# Fitting a nanobody to an anti-sigma-factor antagonist

An arginine stands out on a helix of this bacterial anti-sigma-factor antagonist, flanked by an aspartate and a histidine. It offers a binder a charged tip, a long aliphatic stem and a backbone available for hydrogen bonding.

Target sequence: MAQSEITRQARQVIVKPGTDLVASMADGFREELQQVIRESPESVTIDLTGVEMVDSVGIGVMIAVYNSLAKVEGMLKVINANKNILNLFRTMRLDRHFTVEGTA

Starting nanobody: EVKLVESGGGLVQPGGSLRLSCAASGFSFSHAPMAWYRQTPGKQRDLVADIGTRGSPIYGDSVKGRFTISRDNTKNTVYLQMNSLKPEDTAVYYCTALALIPESGRPVPLSWGQGTQVTVSS

Every structure here, and every gain, loss or tie, is a computational estimate rather than a measurement. Numbering runs sequentially along each chain, with no antibody scheme. All mutations are in the nanobody, and each mutant is built on the template, the best design so far.

At the start, CDR2 lies against target Arg96 and His97, CDR1 reaches target Tyr66, Glu73 and Met75, and CDR3 follows the helix carrying target Ile63 and Asn67.

## CDR2 and its neighbouring loops

The first mutant has threonine in place of Ser28, isoleucine in place of Thr53 and glutamate in place of Ile58. The short version: likely better binding. Where Ile58 only rested against target Arg96, Glu58 forms salt bridges with it and with target Arg93. Ile53 gives up a hydrogen bond to the target His97 backbone but extends its packing to Arg96 and Phe98, while Thr28 eases away from target Glu73. Charge pairing and broader packing may both help. All three mutations enter the template.

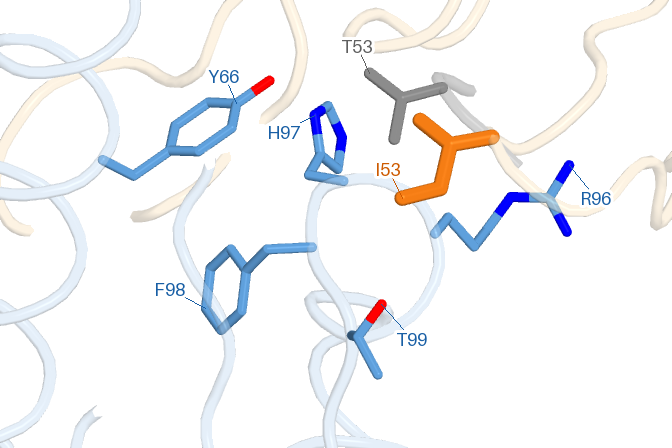
Isoleucine in place of Thr53, with the old side chain gray, the new one orange and target residues, including Arg96, His97 and Phe98, blue. Each close-up shows one of several predicted models, with close polar atoms joined by dashes; a bond that most other predictions lack is treated as absent in the text.

Next come phenylalanine in place of Ala32, isoleucine in place of Glu58 and arginine in place of Glu103. My read: probably a large loss in affinity. No reliable bound structure emerges. Isoleucine cannot keep the glutamate's salt bridges, and added bulk at 32 or reversed charge at 103, near target Gly60 and Ile63, may compound the loss.

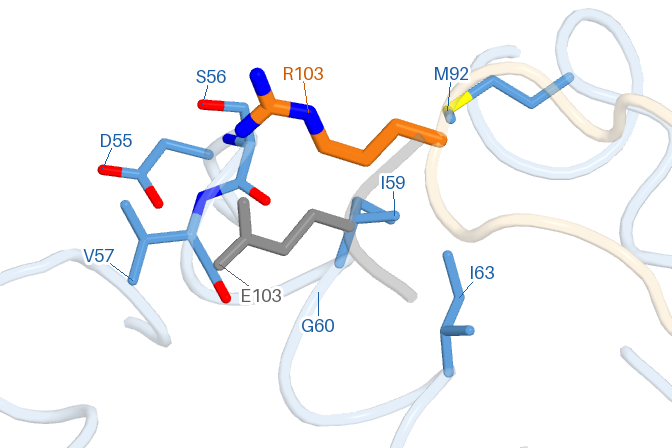
Arginine in place of Glu103, near target Asp55, Gly60 and Ile63.

With isoleucine in place of Asp50 and arginine in place of Leu98, the mutant ranks far below the template for predicted binding. Its placement is uncertain. Asp50 had paired with target Arg93 and Arg96, so removing an acid while adding a base plausibly makes a poor match for this positive patch.

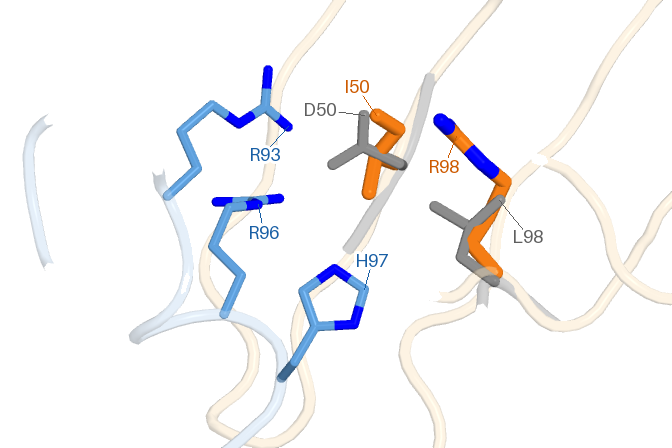
Arginine in place of Leu98 and isoleucine in place of Asp50, with target Arg93, Arg96 and His97.

Threonine in place of Ile53 and isoleucine in place of Glu58, versus the template: predicted weaker. Thr53 recovers its hydrogen bond to the target His97 backbone but loses the isoleucine's packing, and position 58 touches the target arginines without pairing charges. The recovered polar contacts apparently fall short of compensating.

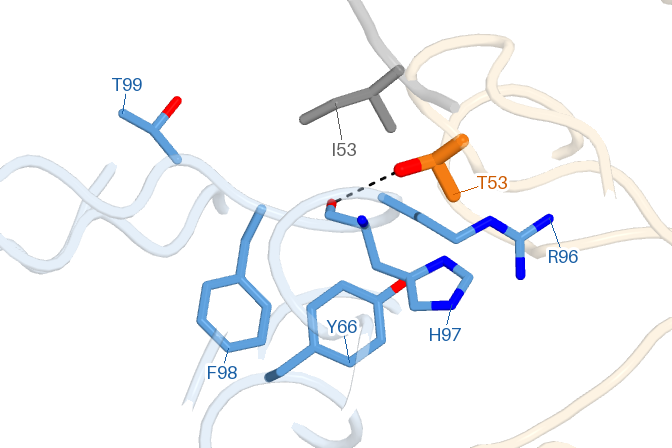
Threonine in place of Ile53, beside target Arg96, His97 and Phe98.

With arginine in place of His31 and isoleucine in place of Glu58, computed affinity turns out lower. Arg31 stays against target Met75 and adds a hydrogen bond to the target Glu73 backbone. The missing salt bridges at 58 are a likely cost, though Arg31 is never tested alone.

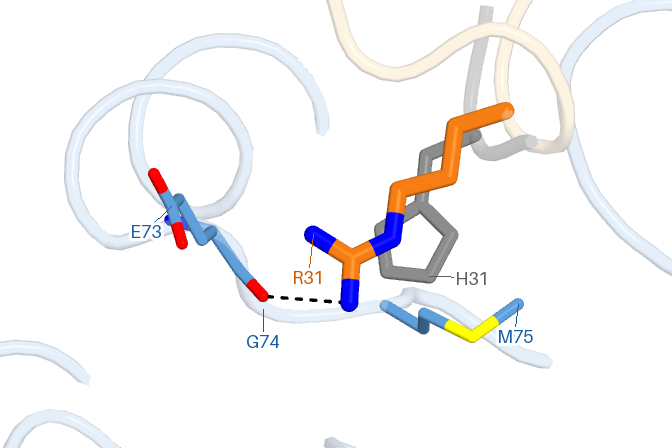
Arginine in place of His31, beside target Glu73, Gly74 and Met75.

The short version for serine in place of Arg54 and tryptophan in place of Glu58: likely no change, so the template stays. Ser54 loses the arginine's hydrogen bond to the target Asp95 backbone, and Trp58 trades salt bridges for packing against target Arg93. An aromatic face can suit an arginine, so an acid may not be the only workable choice here.

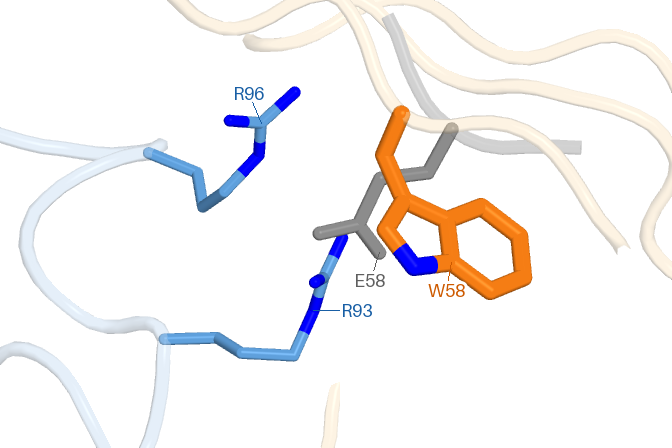
Tryptophan in place of Glu58, with target Arg93 and Arg96.

Here's my read on alanine in place of Pro33 and aspartate in place of Glu58: probably a gain in affinity. Ala33 keeps the proline's contact with target His97, and binder Leu98 now settles against that ring too. The shorter Asp58 pairs with target Arg93 but lets go of Arg96. A better fit around the histidine may explain the gain. Both mutations carry forward.

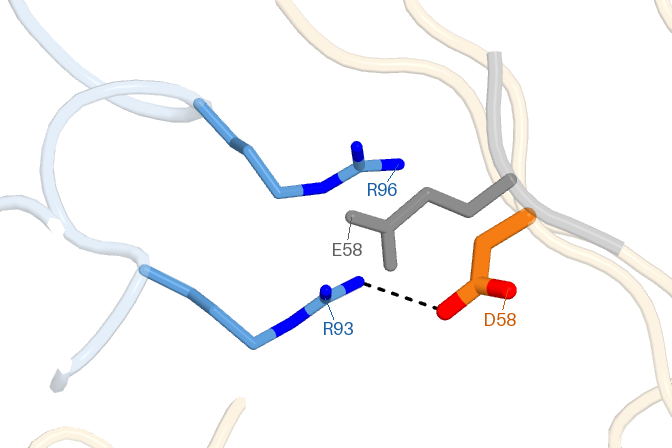
Aspartate in place of Glu58, with target Arg93 and Arg96.

## The rim of the interface

Benchmarked against the template, the mutant with asparagine in place of His31 and alanine in place of Gly105 ranks about equally for predicted binding. Asn31 meets target Met75 as histidine did, and Ala105 only grazes target Ile63, Met92 and Leu94. Neither is kept.

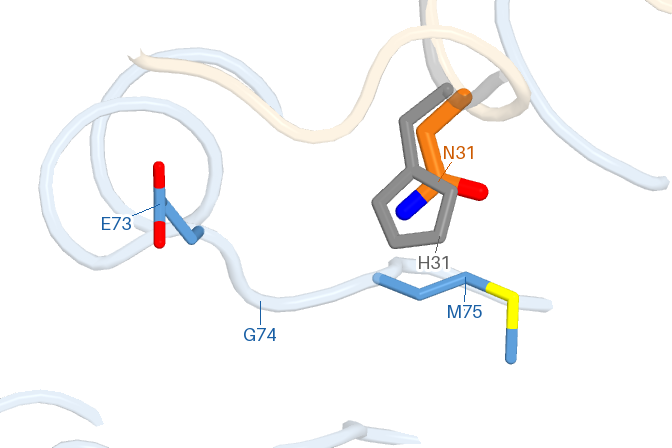
Asparagine in place of His31, beside target Glu73, Gly74 and Met75.

Proline in place of Ile51 and alanine in place of Pro107, versus the template: predicted much weaker. The mutant finds no dependable binding position. Both original residues only brush the target, so contacts explain little. Proline at 51 may distort the strand leading into CDR2.

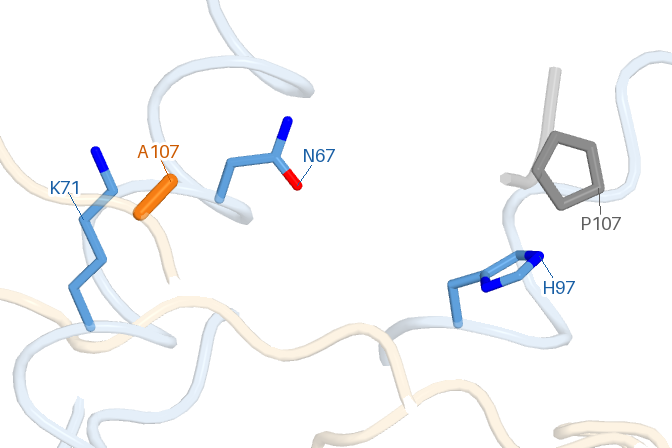
Alanine in place of Pro107, with target Asn67, Lys71 and His97.

Following lysine in place of Thr28, glutamine in place of Gly52 and arginine in place of Pro102, modelled affinity turns out far lower. The old contacts are faint, and the new complex is too uncertain to read. Crowding beside target Arg96 and extra positive charge are both possible causes.

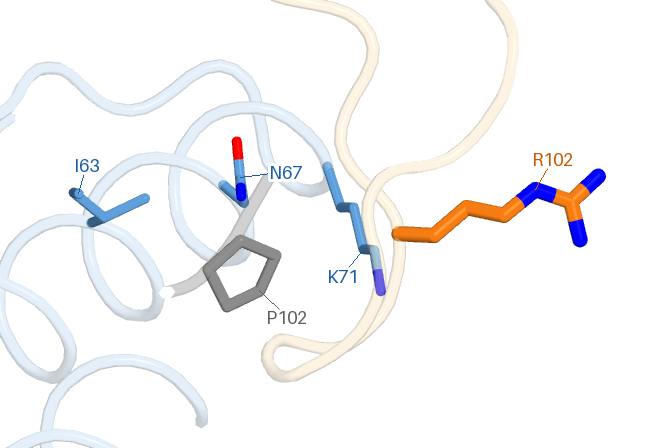
Arginine in place of Pro102, near target Ile63, Asn67 and Lys71.

## Around target His97 and Tyr66

The short version for glutamine in place of Asp50, isoleucine in place of Leu100 and glutamine in place of Pro107: likely much worse binding. No trustworthy arrangement appears. Neutral glutamine cannot replace the salt bridge to target Arg96, and isoleucine, branching nearer the backbone, may fit poorly where leucine lay among target Ile63, Tyr66 and His97.

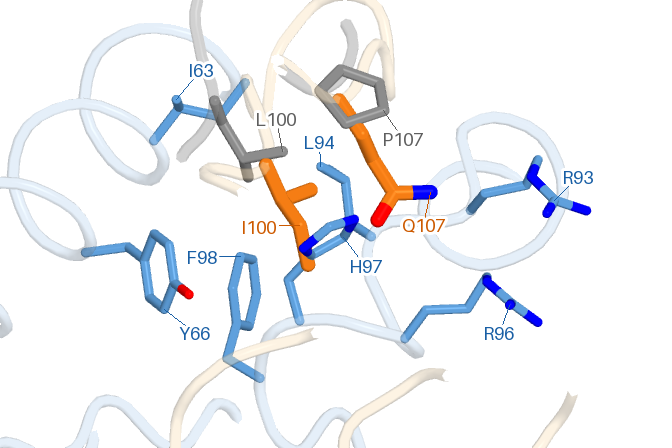
Isoleucine in place of Leu100 and glutamine in place of Pro107, with target Ile63, Tyr66 and His97.

My read on serine in place of Thr28 and threonine in place of Ile53: probably a large loss in affinity. Ser28 sits closer to target Glu73. Thr53 keeps the backbone hydrogen bond to target Arg96, but its packing shrinks to target His97 alone. This again suggests a preference for the larger, nonpolar side chain at 53.

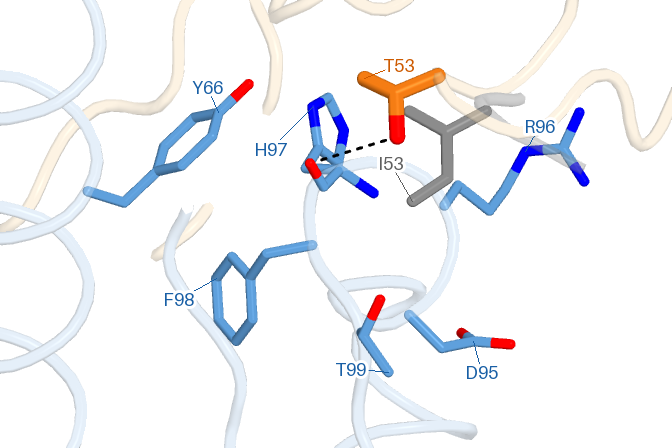
Threonine in place of Ile53, among target Asp95, Arg96, His97 and Phe98.

With serine in place of Ala99 and valine in place of Pro102, the mutant ranks far below the template for predicted binding. Ser99 skims target His97, and Val102 makes no lasting contact. Binder Leu98 leaves target His97, and the binder Leu100 backbone loses its hydrogen bond to target Asn67, suggesting that CDR3 shifts.

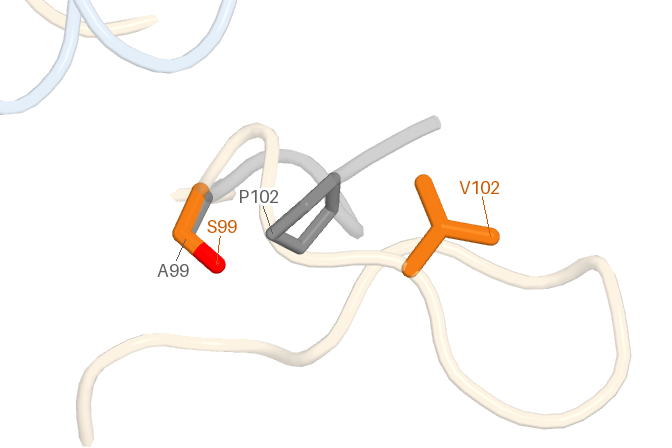
Valine in place of Pro102 and serine in place of Ala99, with no target residue near enough to draw.

Histidine in place of Thr28 and phenylalanine in place of Leu100, versus the template: predicted far weaker. The binding geometry is unresolved. Thr28 had little contact to lose, so one reading is that a rigid ring overfills the leucine's space between target Ile63, Tyr66 and His97.

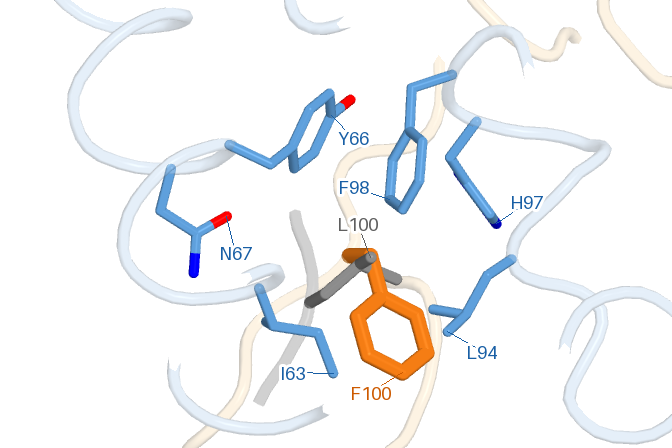
Phenylalanine in place of Leu100, among target Ile63, Tyr66, Asn67 and His97.

## From the target arginines to Glu73

With isoleucine in place of Ala32, glutamate in place of Asp58 and threonine in place of Ala99, computed affinity turns out higher. The longer Glu58 reaches target Arg96 again while holding Arg93. Neither alanine had a steady contact, whereas Thr99 rests against target Asn67 and Ile32 lightly meets target Tyr66 and Ala70. New hydrogen bonds link binder Thr28 to the target Glu73 backbone, and the binder Leu98 backbone to target Tyr66. The three mutations share the credit and join the template.

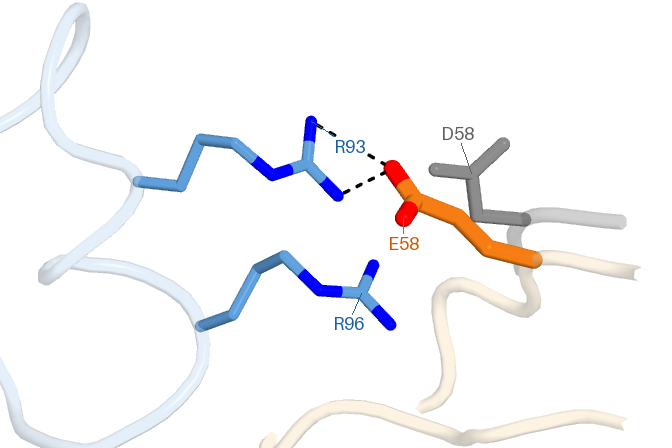
Glutamate in place of Asp58, with target Arg93 and Arg96.

The short version for serine in place of Thr28 and threonine in place of Pro57: likely better binding. Ser28 stays against target Glu73 but drops the hydrogen bond, and position 57 remains at the fringe of target Arg96. These contacts do not explain the gain. Both mutations are kept.

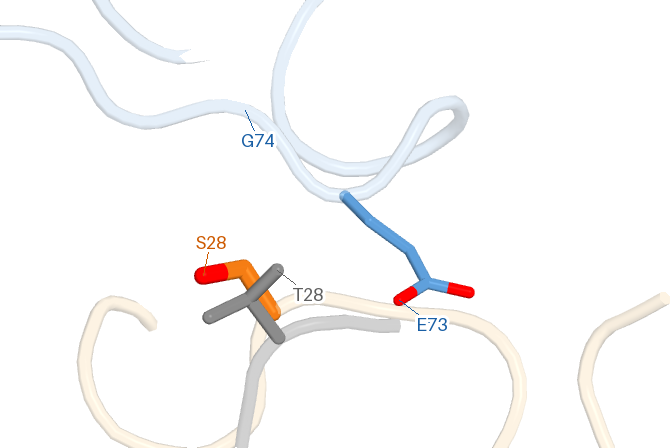
Serine in place of Thr28, beside target Glu73 and Gly74.

## The whole interface

That mutant is the overall best, with a confidently modelled interface and far better predicted binding than the start. It carries Ile32, Ala33, Ile53, Thr57, Glu58 and Thr99, with position 28 back at serine.

Final nanobody: EVKLVESGGGLVQPGGSLRLSCAASGFSFSHIAMAWYRQTPGKQRDLVADIGIRGSTEYGDSVKGRFTISRDNTKNTVYLQMNSLKPEDTAVYYCTALTLIPESGRPVPLSWGQGTQVTVSS

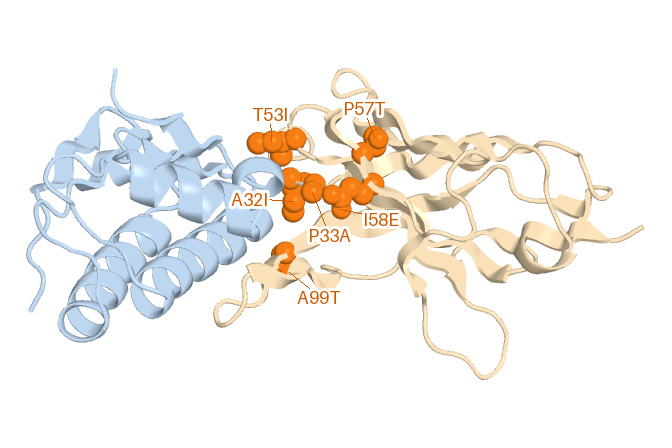
The final complex, with the target pale blue, the nanobody pale orange and side chains that differ from the start as orange spheres.

The predictions favor acids at binder positions 50 and 58, facing the patch formed by target Arg93 and Arg96. Glutamate and aspartate at 58 each appear in improved mutants, and tryptophan in a tie. They also favor isoleucine at 53, packing across target Arg96, His97 and Phe98 while its backbone and binder Ser56 hydrogen bond to that arginine. Around target His97 and Tyr66, the favored binder residues are a small Ala33 and leucines at 98 and 100, with Thr99 and Pro102 along the adjacent target helix. Position 31 appears more tolerant.

The predictions argue against removing the charge at 50, reshaping Leu100, replacing the CDR3 prolines, disturbing Ile51 or Gly52, or adding arginines to CDR3. Every mutation here is tested alongside others, so each of these preferences remains an inference.